Target, a bacterial peptidase A2 domain-containing protein: MIFQYTRSPAFPKLRGGLPLIEITLCHQDRKRNVSALVDSGAAMSVLPYDIGVELGFAWNEQTVPVSVGGVLKNTPAYGVLVYGELASFPSVELVFAWVRQPSKDVRTILGQMNFFQHYKITFEGYDEIFEIVPRGTLHRHQ

Starting design, a 78-residue minibinder: MSKRRSLAINLDIVLDELTKGRLKVKVEFDGDKITVYVRYRGKKEKFTKDYDPSDYDDIEDVLDKLAKEVLEKFGLLN

Co-folded model of the target and the binder:
Amino acid sequence: MIFQYTRSPAFPKLRGGLPLIEITLCHQDRKRNVSALVDSGAAMSVLPYDIGVELGFAWNEQTVPVSVGGVLKNTPAYGVLVYGELASFPSVELVFAWVRQPSKDVRTILGQMNFFQHYKITFEGYDEIFEIVPRGTLHRHQ
Amino acid sequence: MSKRRSLAINLDIVLDELTKGRLKVKVEFDGDKITVYVRYRGKKEKFTKDYDPSDYDDIEDVLDKLAKEVLEKFGLLN
């Protein structure tokens, strides 16, 4: 599926905008549609605090701390699993670093682990588009 | 790429900005493989690297190396 880059008022000099998508995040019987940044330079996906609460996660019950690089390096975070529904594609299980910062301060990020594992992603910044297609069967042996 | 985090910029955007649109760039992520396709003045070039998607430092290093290799190939570094 082809997506258009989104112009961001926060980066007015950025030619072409940002690769933002609408994705529905699902945990148990709860769903939230979010605007997420498709970030090839992020090792891990990032889930803002309040969105995780809305999905039904309880911070004090989390037991899997994770490290997030960059400016979030010293921010407490926990690994959580949610299903992602994108376009008409089959639902996929995504891992997020659920961070103790609200969505007003940090954007939902889809990173290398594991959003880019489920999808082949092609960025064409000159044409201000990007393409996302399923990578067929994600083959993982635990 | 001193503002990489605050801008959340992917490699295709970086190369477009640095070359002022002179390179037509497509960047493909397929599993643990990155492929960069570049068109410049009728020339086509392809750059491919493997990377470890679970390693924060490797991802940044590979993207930086790809940017430099593209710019060097077309004489646009500096």
């Amino acid at each position: 599926m082809i997506f258009q880059y989104t112009r961001s008022p926060a980066f007015p000099k950025l030619r072409g905008g940002l690769p933002l998508i609408e994705i529905t995040l699902c945990h148990q019987d709860r769903k939230r549609n979010v605007s997420a940044l498709v970030d090839s330079g992020a090792a891990m996906s990032v889930l803002p605090y309040d969105i995780g609460v809305e999905l039904g996660f309880a911070w004090n019950e989390q037991t899997v701390p994770v490290s997030v690089g960059g400016v979030l390096k010293n921010t407490p975070a926990y690994g959580v699993l949610v299903y992602g529904e994108l376009a008409s594609f089959p639902s996929v299980e995504l891992v997020f670093a659920w961070v103790r910062q609200p969505s007003k301060d940090v954007r939902t990020i889809l990173g290398q682990m594991n959003f880019f594992q489920h999808y082949k992603i092609t960025f064409e910044g000159y044409d201000e588009i990007f393409e996302i297609v399923p990578r067929g069967t994600l083959h993982r042996h635990q | 790429m001193s503002k990489r985090r605050s801008l959340a910029i992917n490699l295709d955007i970086v190369l477009d900005e640095l070359t002022k649109g002179r390179l037509k760039v497509k960047v493909e992520f397929d599993g643990d493989k990155i492929t960069v396709y570049v068109r410049y003045r009728g020339k086509k070039e392809k750059f491919t690297k493997d990377y470890d998607p679970s390693d924060y430092d490797d991802i940044e290093d590979v993207l930086d190396k790809l940017a430099k290799e593209v710019l060097e190939k077309f004489g646009l570094l500096n």

The site centres on the target's strand from Y119 to E124, along with helical residues including F116, Y126 and R135, and loops carrying R15, S40 to M44, Q112 and M113. The binder starts with its first strand paired to the target's, and its two helices touching neighbouring surfaces. Every structure and outcome here comes from a model, not an experiment.

## Candidate 1: S6N, E17A

S6N with E17A is classified as affinity-neutral by the prediction. Loop residue S6 has no stable contact, and asparagine only grazes target V71. In the first helix, alanine gives up E17's hydrogen bond to the backbone of target R15, which seems dispensable here. The starting design remains the running best.

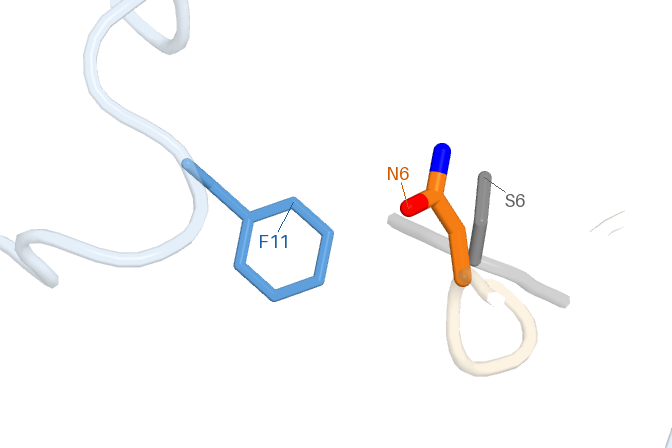
S6N near target F11, with the old side chain gray, the new one orange and the target blue, as in all close-ups. Here and below, any dashes link polar atoms that lie close in one sampled model; the discussion ignores those that don't recur across predictions.

## Candidate 2: N10F, S54L

Following N10F and S54L, predicted binding is reduced. N10, in the first helix, hydrogen-bonds to target V38 and S40 and touches F123. Phenylalanine cannot make those side-chain bonds, a plausible cost, and leans on target L18 instead. Loop position 54 still meets target M113, but its neighbour P53 lets go.

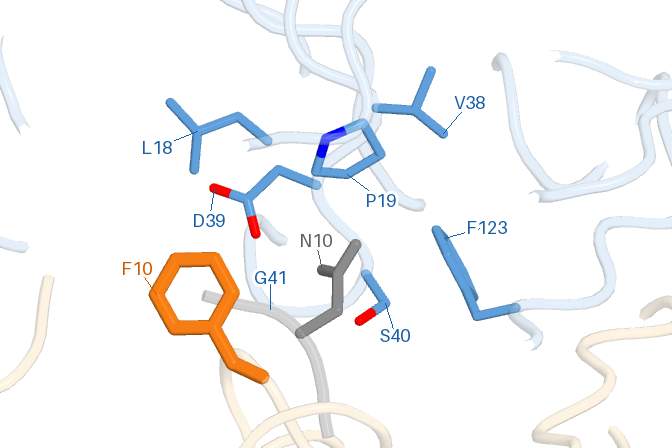
N10F with target L18, V38, S40 and F123.

## Candidate 3: D12L, I13Y, Y56K

If I had to sum up D12L, I13Y and Y56K in a word, it'd be neutral, as modelled. Leucine trades D12's hydrogen bonds to target Y5 and G125 for packing along F123 to G125. Position 13 moves from target Y5 to R15, while lysine, in the second helix, only skims target G41 and A43. The binder resettles, and gains may offset losses.

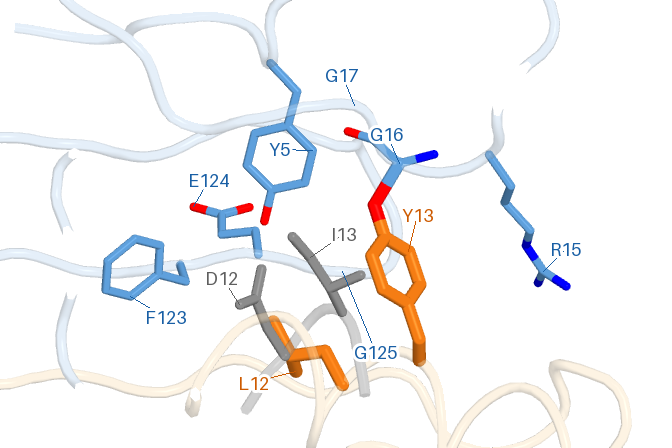
D12L and I13Y with target Y5, R15 and F123 to G125.

## Candidate 4: K24Q, F29Y

K24Q with F29Y is classed as strongly affinity-reducing in the prediction, and the binder cannot be placed reliably. In the running best's first strand, K24 rests on target Y126, and F29 nestles among target S40, F116 and F123. An added hydroxyl may suit that largely nonpolar spot poorly, though either change could be responsible.

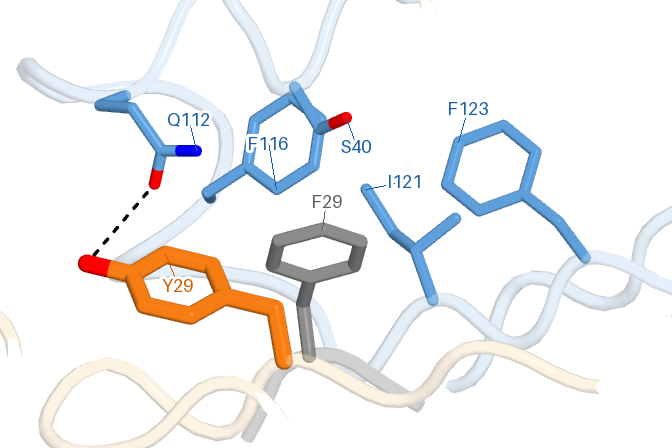
F29Y with target S40, F116, I121 and F123.

## Candidate 5: K24Y, E28W

After K24Y and E28W, computed binding is greatly reduced, again without a trustworthy structure. These strand positions previously lay against target Y126 and K120. Large rings might crowd the paired strands, or the lost charges might matter, but there are no new contacts to judge by.

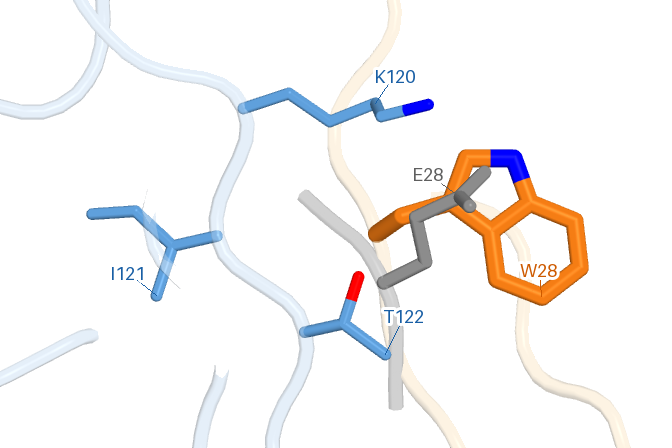
E28W, laid onto the earlier design's pose, with target K120 to T122.

## Candidate 6: D16S, Y56E

My word for D16S with Y56E is better, going by the prediction. Serine surrenders D16's salt bridge to target R15. Glutamate gives up Y56's packing against target A43 and hydrogen bond to the S67 backbone, only brushing the nearby loops. Binder I13 picks up target G125, but the contacts hardly explain the gain. This becomes the running best.

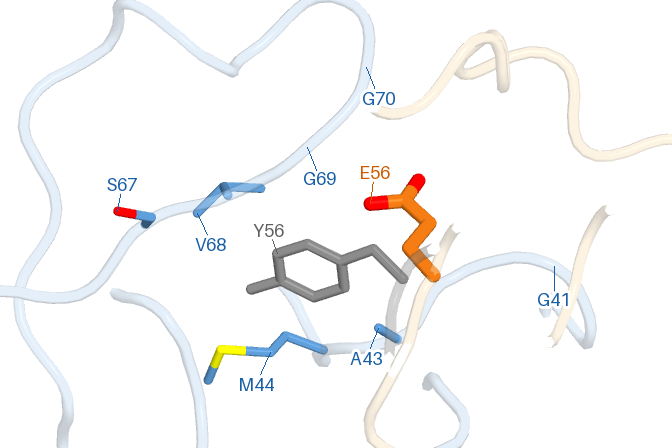
Y56E with target G41, A43 and S67 to G70.

## Candidate 7: K3S, L7P, D12F

The trio K3S, L7P and D12F is classified as affinity-enhancing by the model. S3 just reaches target L37 and D39. Proline drops L7's contact with target F11, and phenylalanine drops all of D12's contacts.

The benefit may come from the binder's repositioning. Although N10 loses its hydrogen bond to target S40, binder S16 and E17 now lie against target Y126, and E17 forms a salt bridge with target R15. All three changes carry forward.

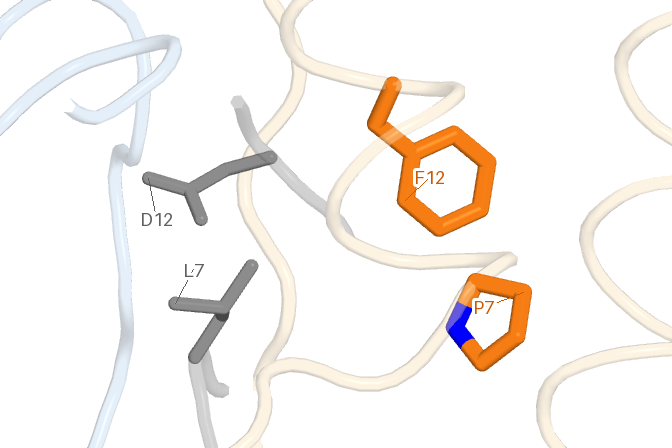
D12F and L7P, with the old binder laid onto the new pose and no target residue close enough to draw.

## Candidate 8: S2Y, K26Y

Following S2Y and K26Y, predicted binding falls sharply. K26 lies across target T122 and E124, but the tyrosine ends up at target P65 to S67. Position 2 moves from the fringe of target D39 to Q117. The binder docks differently, perhaps because the strand pairing is less favorable.

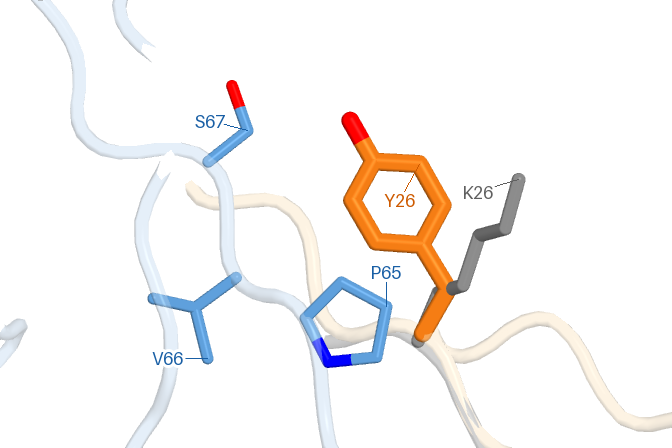
K26Y with target P65 to S67, the old binder laid onto the new pose.

## Candidate 9: R5F, V27W

In a word, R5F with V27W is modelled as worse. Loop residue R5 hydrogen-bonds to the backbone of target G17; phenylalanine swaps that for contacts with target Y5, P19 and F123. W27 keeps the backbone bond to target F123, but neighbouring E28 loses target T122. Extra aromatic surface apparently fails to cover the losses.

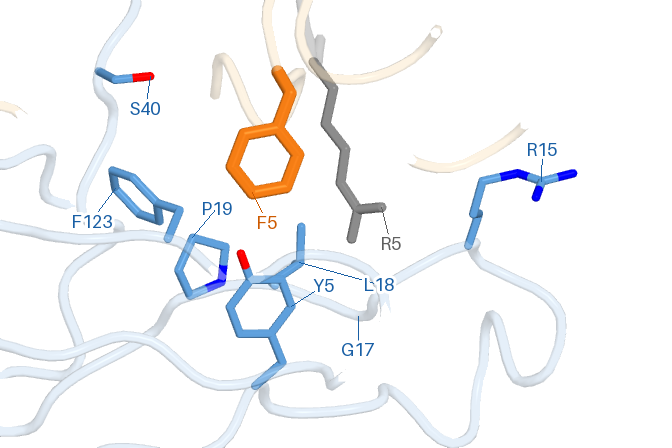
R5F with target Y5, G17, P19 and F123.

## Candidate 10: R5H, G21L

R5H with G21L earns a predicted label of affinity-reducing. Histidine, shorter than arginine, finds no lasting partner. L21 and K24 settle against target Y126 while E17 leaves it, and K24 loses its salt bridge to target D127. Both replacements of R5 forfeit its hydrogen bond, a possible shared cause.

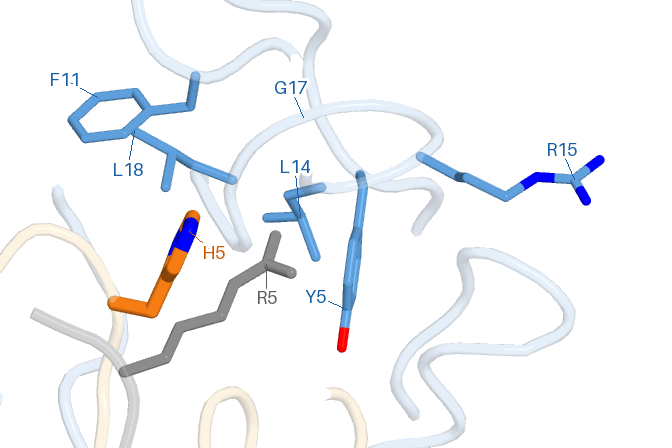
R5H with target Y5, F11, R15 and G17.

## Candidate 11: K20Y, K26E, F29L

With K20Y, K26E and F29L, expected binding is much reduced, and no dependable placement emerges. Loop residue K20 had only grazed target Y126. Glutamate at 26 could repel target E124, and leucine may underfill the space F29 occupies beside target F116 and F123. Neither idea is tested alone.

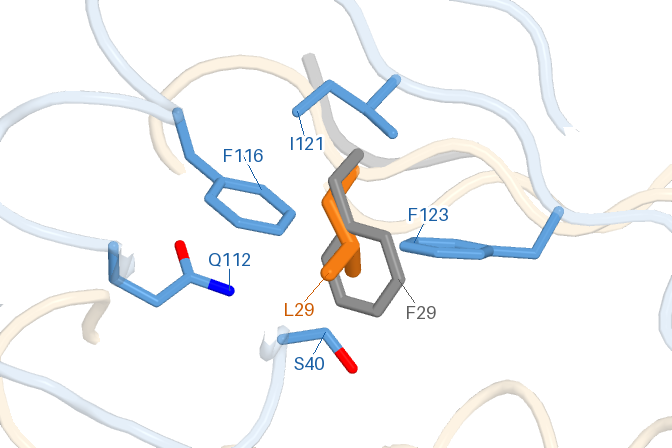
F29L, laid onto the earlier design's pose, with target S40, F116 and F123.

## Candidate 12: S16F, V27Q

I'd sum up S16F with V27Q as far worse, by prediction. F16 adds target R15 to serine's contact with Y126, and Q27 keeps the backbone bond to target F123. However, three contacts disappear: I13 with target G125, E17 with Y126, and K24's salt bridge with D127. The ring may displace its neighbours.

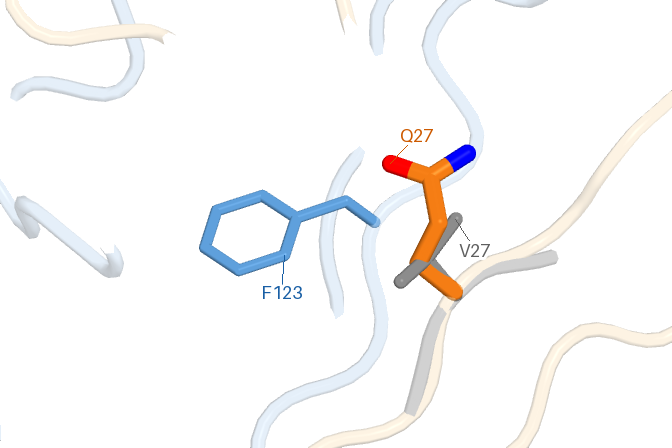
V27Q with target F123.

## Candidate 13: S16F, E56Y

S16F with E56Y is classed as strongly affinity-reducing in the model. F16 again meets target Y126, and K24's salt bridge again breaks. In the running best, E56 sits against target A42 and A43 and hydrogen-bonds to the A43 backbone; tyrosine touches target G41 instead. A new salt bridge from K26 to target E124 evidently cannot compensate.

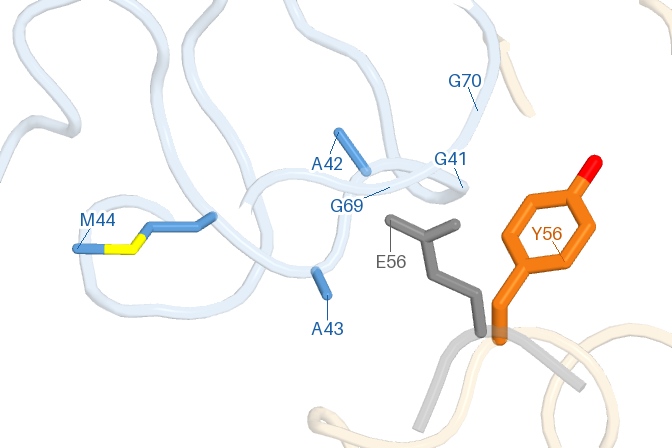
E56Y with target G41 to M44.

## Candidate 14: S6L, V25S

Following S6L and V25S, predicted binding is enhanced. Loop position 6 makes no lasting contact before or after, and strand position 25 stays at the margin of target F123 and E124. The effect may be indirect: in the first helix, I9 gains target F123 and I13 gains target Y126, both good aromatic partners for isoleucine. This is the new running best.

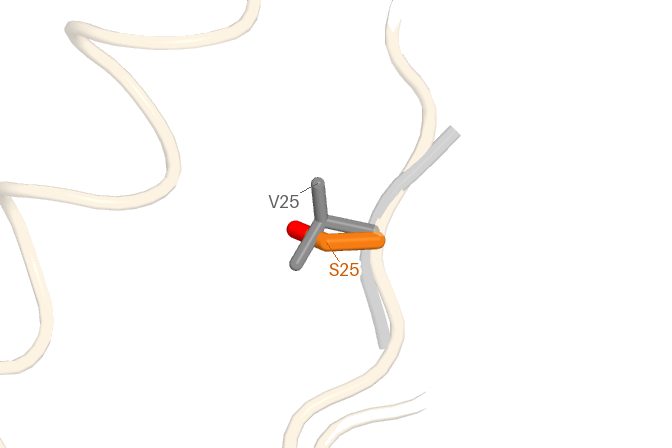
V25S, with no target residue close enough to draw.

## Candidate 15: K26R, G31N, P53R

One word for K26R, G31N and P53R would be neutral, as computed. R26 keeps lysine's packing and adds a salt bridge to target E124. In the loops, N31 hydrogen-bonds to target R135, which glycine only approached, and R53 keeps proline's partners while hydrogen-bonding to target Q112. Such bonds may merely replace bonds to water. The changes are not kept.

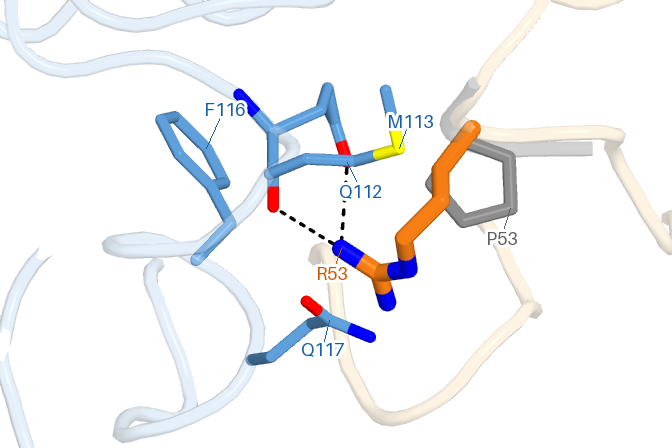
P53R with target Q112, M113, F116 and Q117.

## Candidate 16: I9M, F29H

I9M with F29H is classified as strongly affinity-reducing by the prediction. M9 still touches target F123, and H29 retains phenylalanine's neighbours and its backbone bond to target I121, so the contacts offer no explanation. Histidine's polarity may be the cost, since tyrosine, leucine and histidine could each, in different ways, fit this spot less well than phenylalanine.

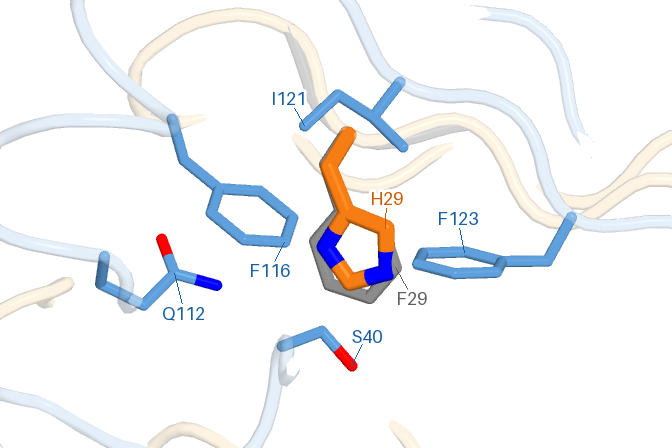
F29H with target S40, F116, I121 and F123.

## What the target wants

The best design overall is candidate 14, carrying K3S, S6L, L7P, D12F, D16S, V25S and Y56E. It is predicted to bind far better than the start, with a confidently modelled interface.

Final sequence: MSSRRLPAINLFIVLSELTKGRLKSKVEFDGDKITVYVRYRGKKEKFTKDYDPSDEDDIEDVLDKLAKEVLEKFGLLN

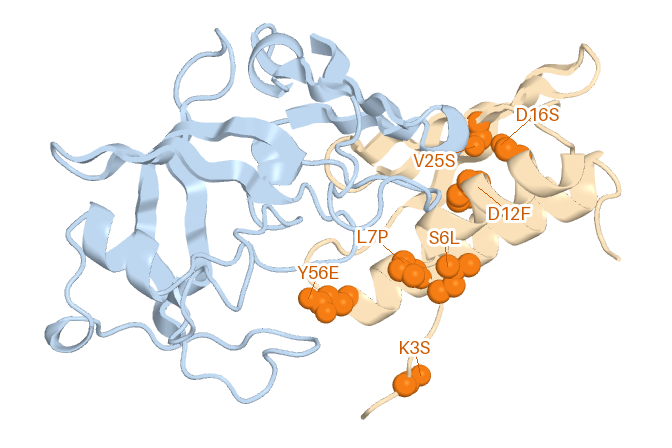
The whole final complex, with the target pale blue, the binder pale orange and changed side chains as orange spheres.

The predictions favor a strand whose V27 and F29 pair with the backbone of target F123 and I121, with phenylalanine itself at 29. Around them, charges complement the target's: binder K24 with D127, E28 with K120, D30 with R135, and lysine or arginine at 26 near E124.

In the first helix, they favor nonpolar I9 and I13 against target F123 and Y126, a small residue at 16, and E17 reaching target R15. Binder Y51, P53 and I59 gather around target Q112, while E56 holds the target's A43 backbone.

Changes were always combined, so individual blame is uncertain. Still, the predictions argue against replacing binder R5, K24, V27 or F29, and against large rings at binder positions 16 and 26.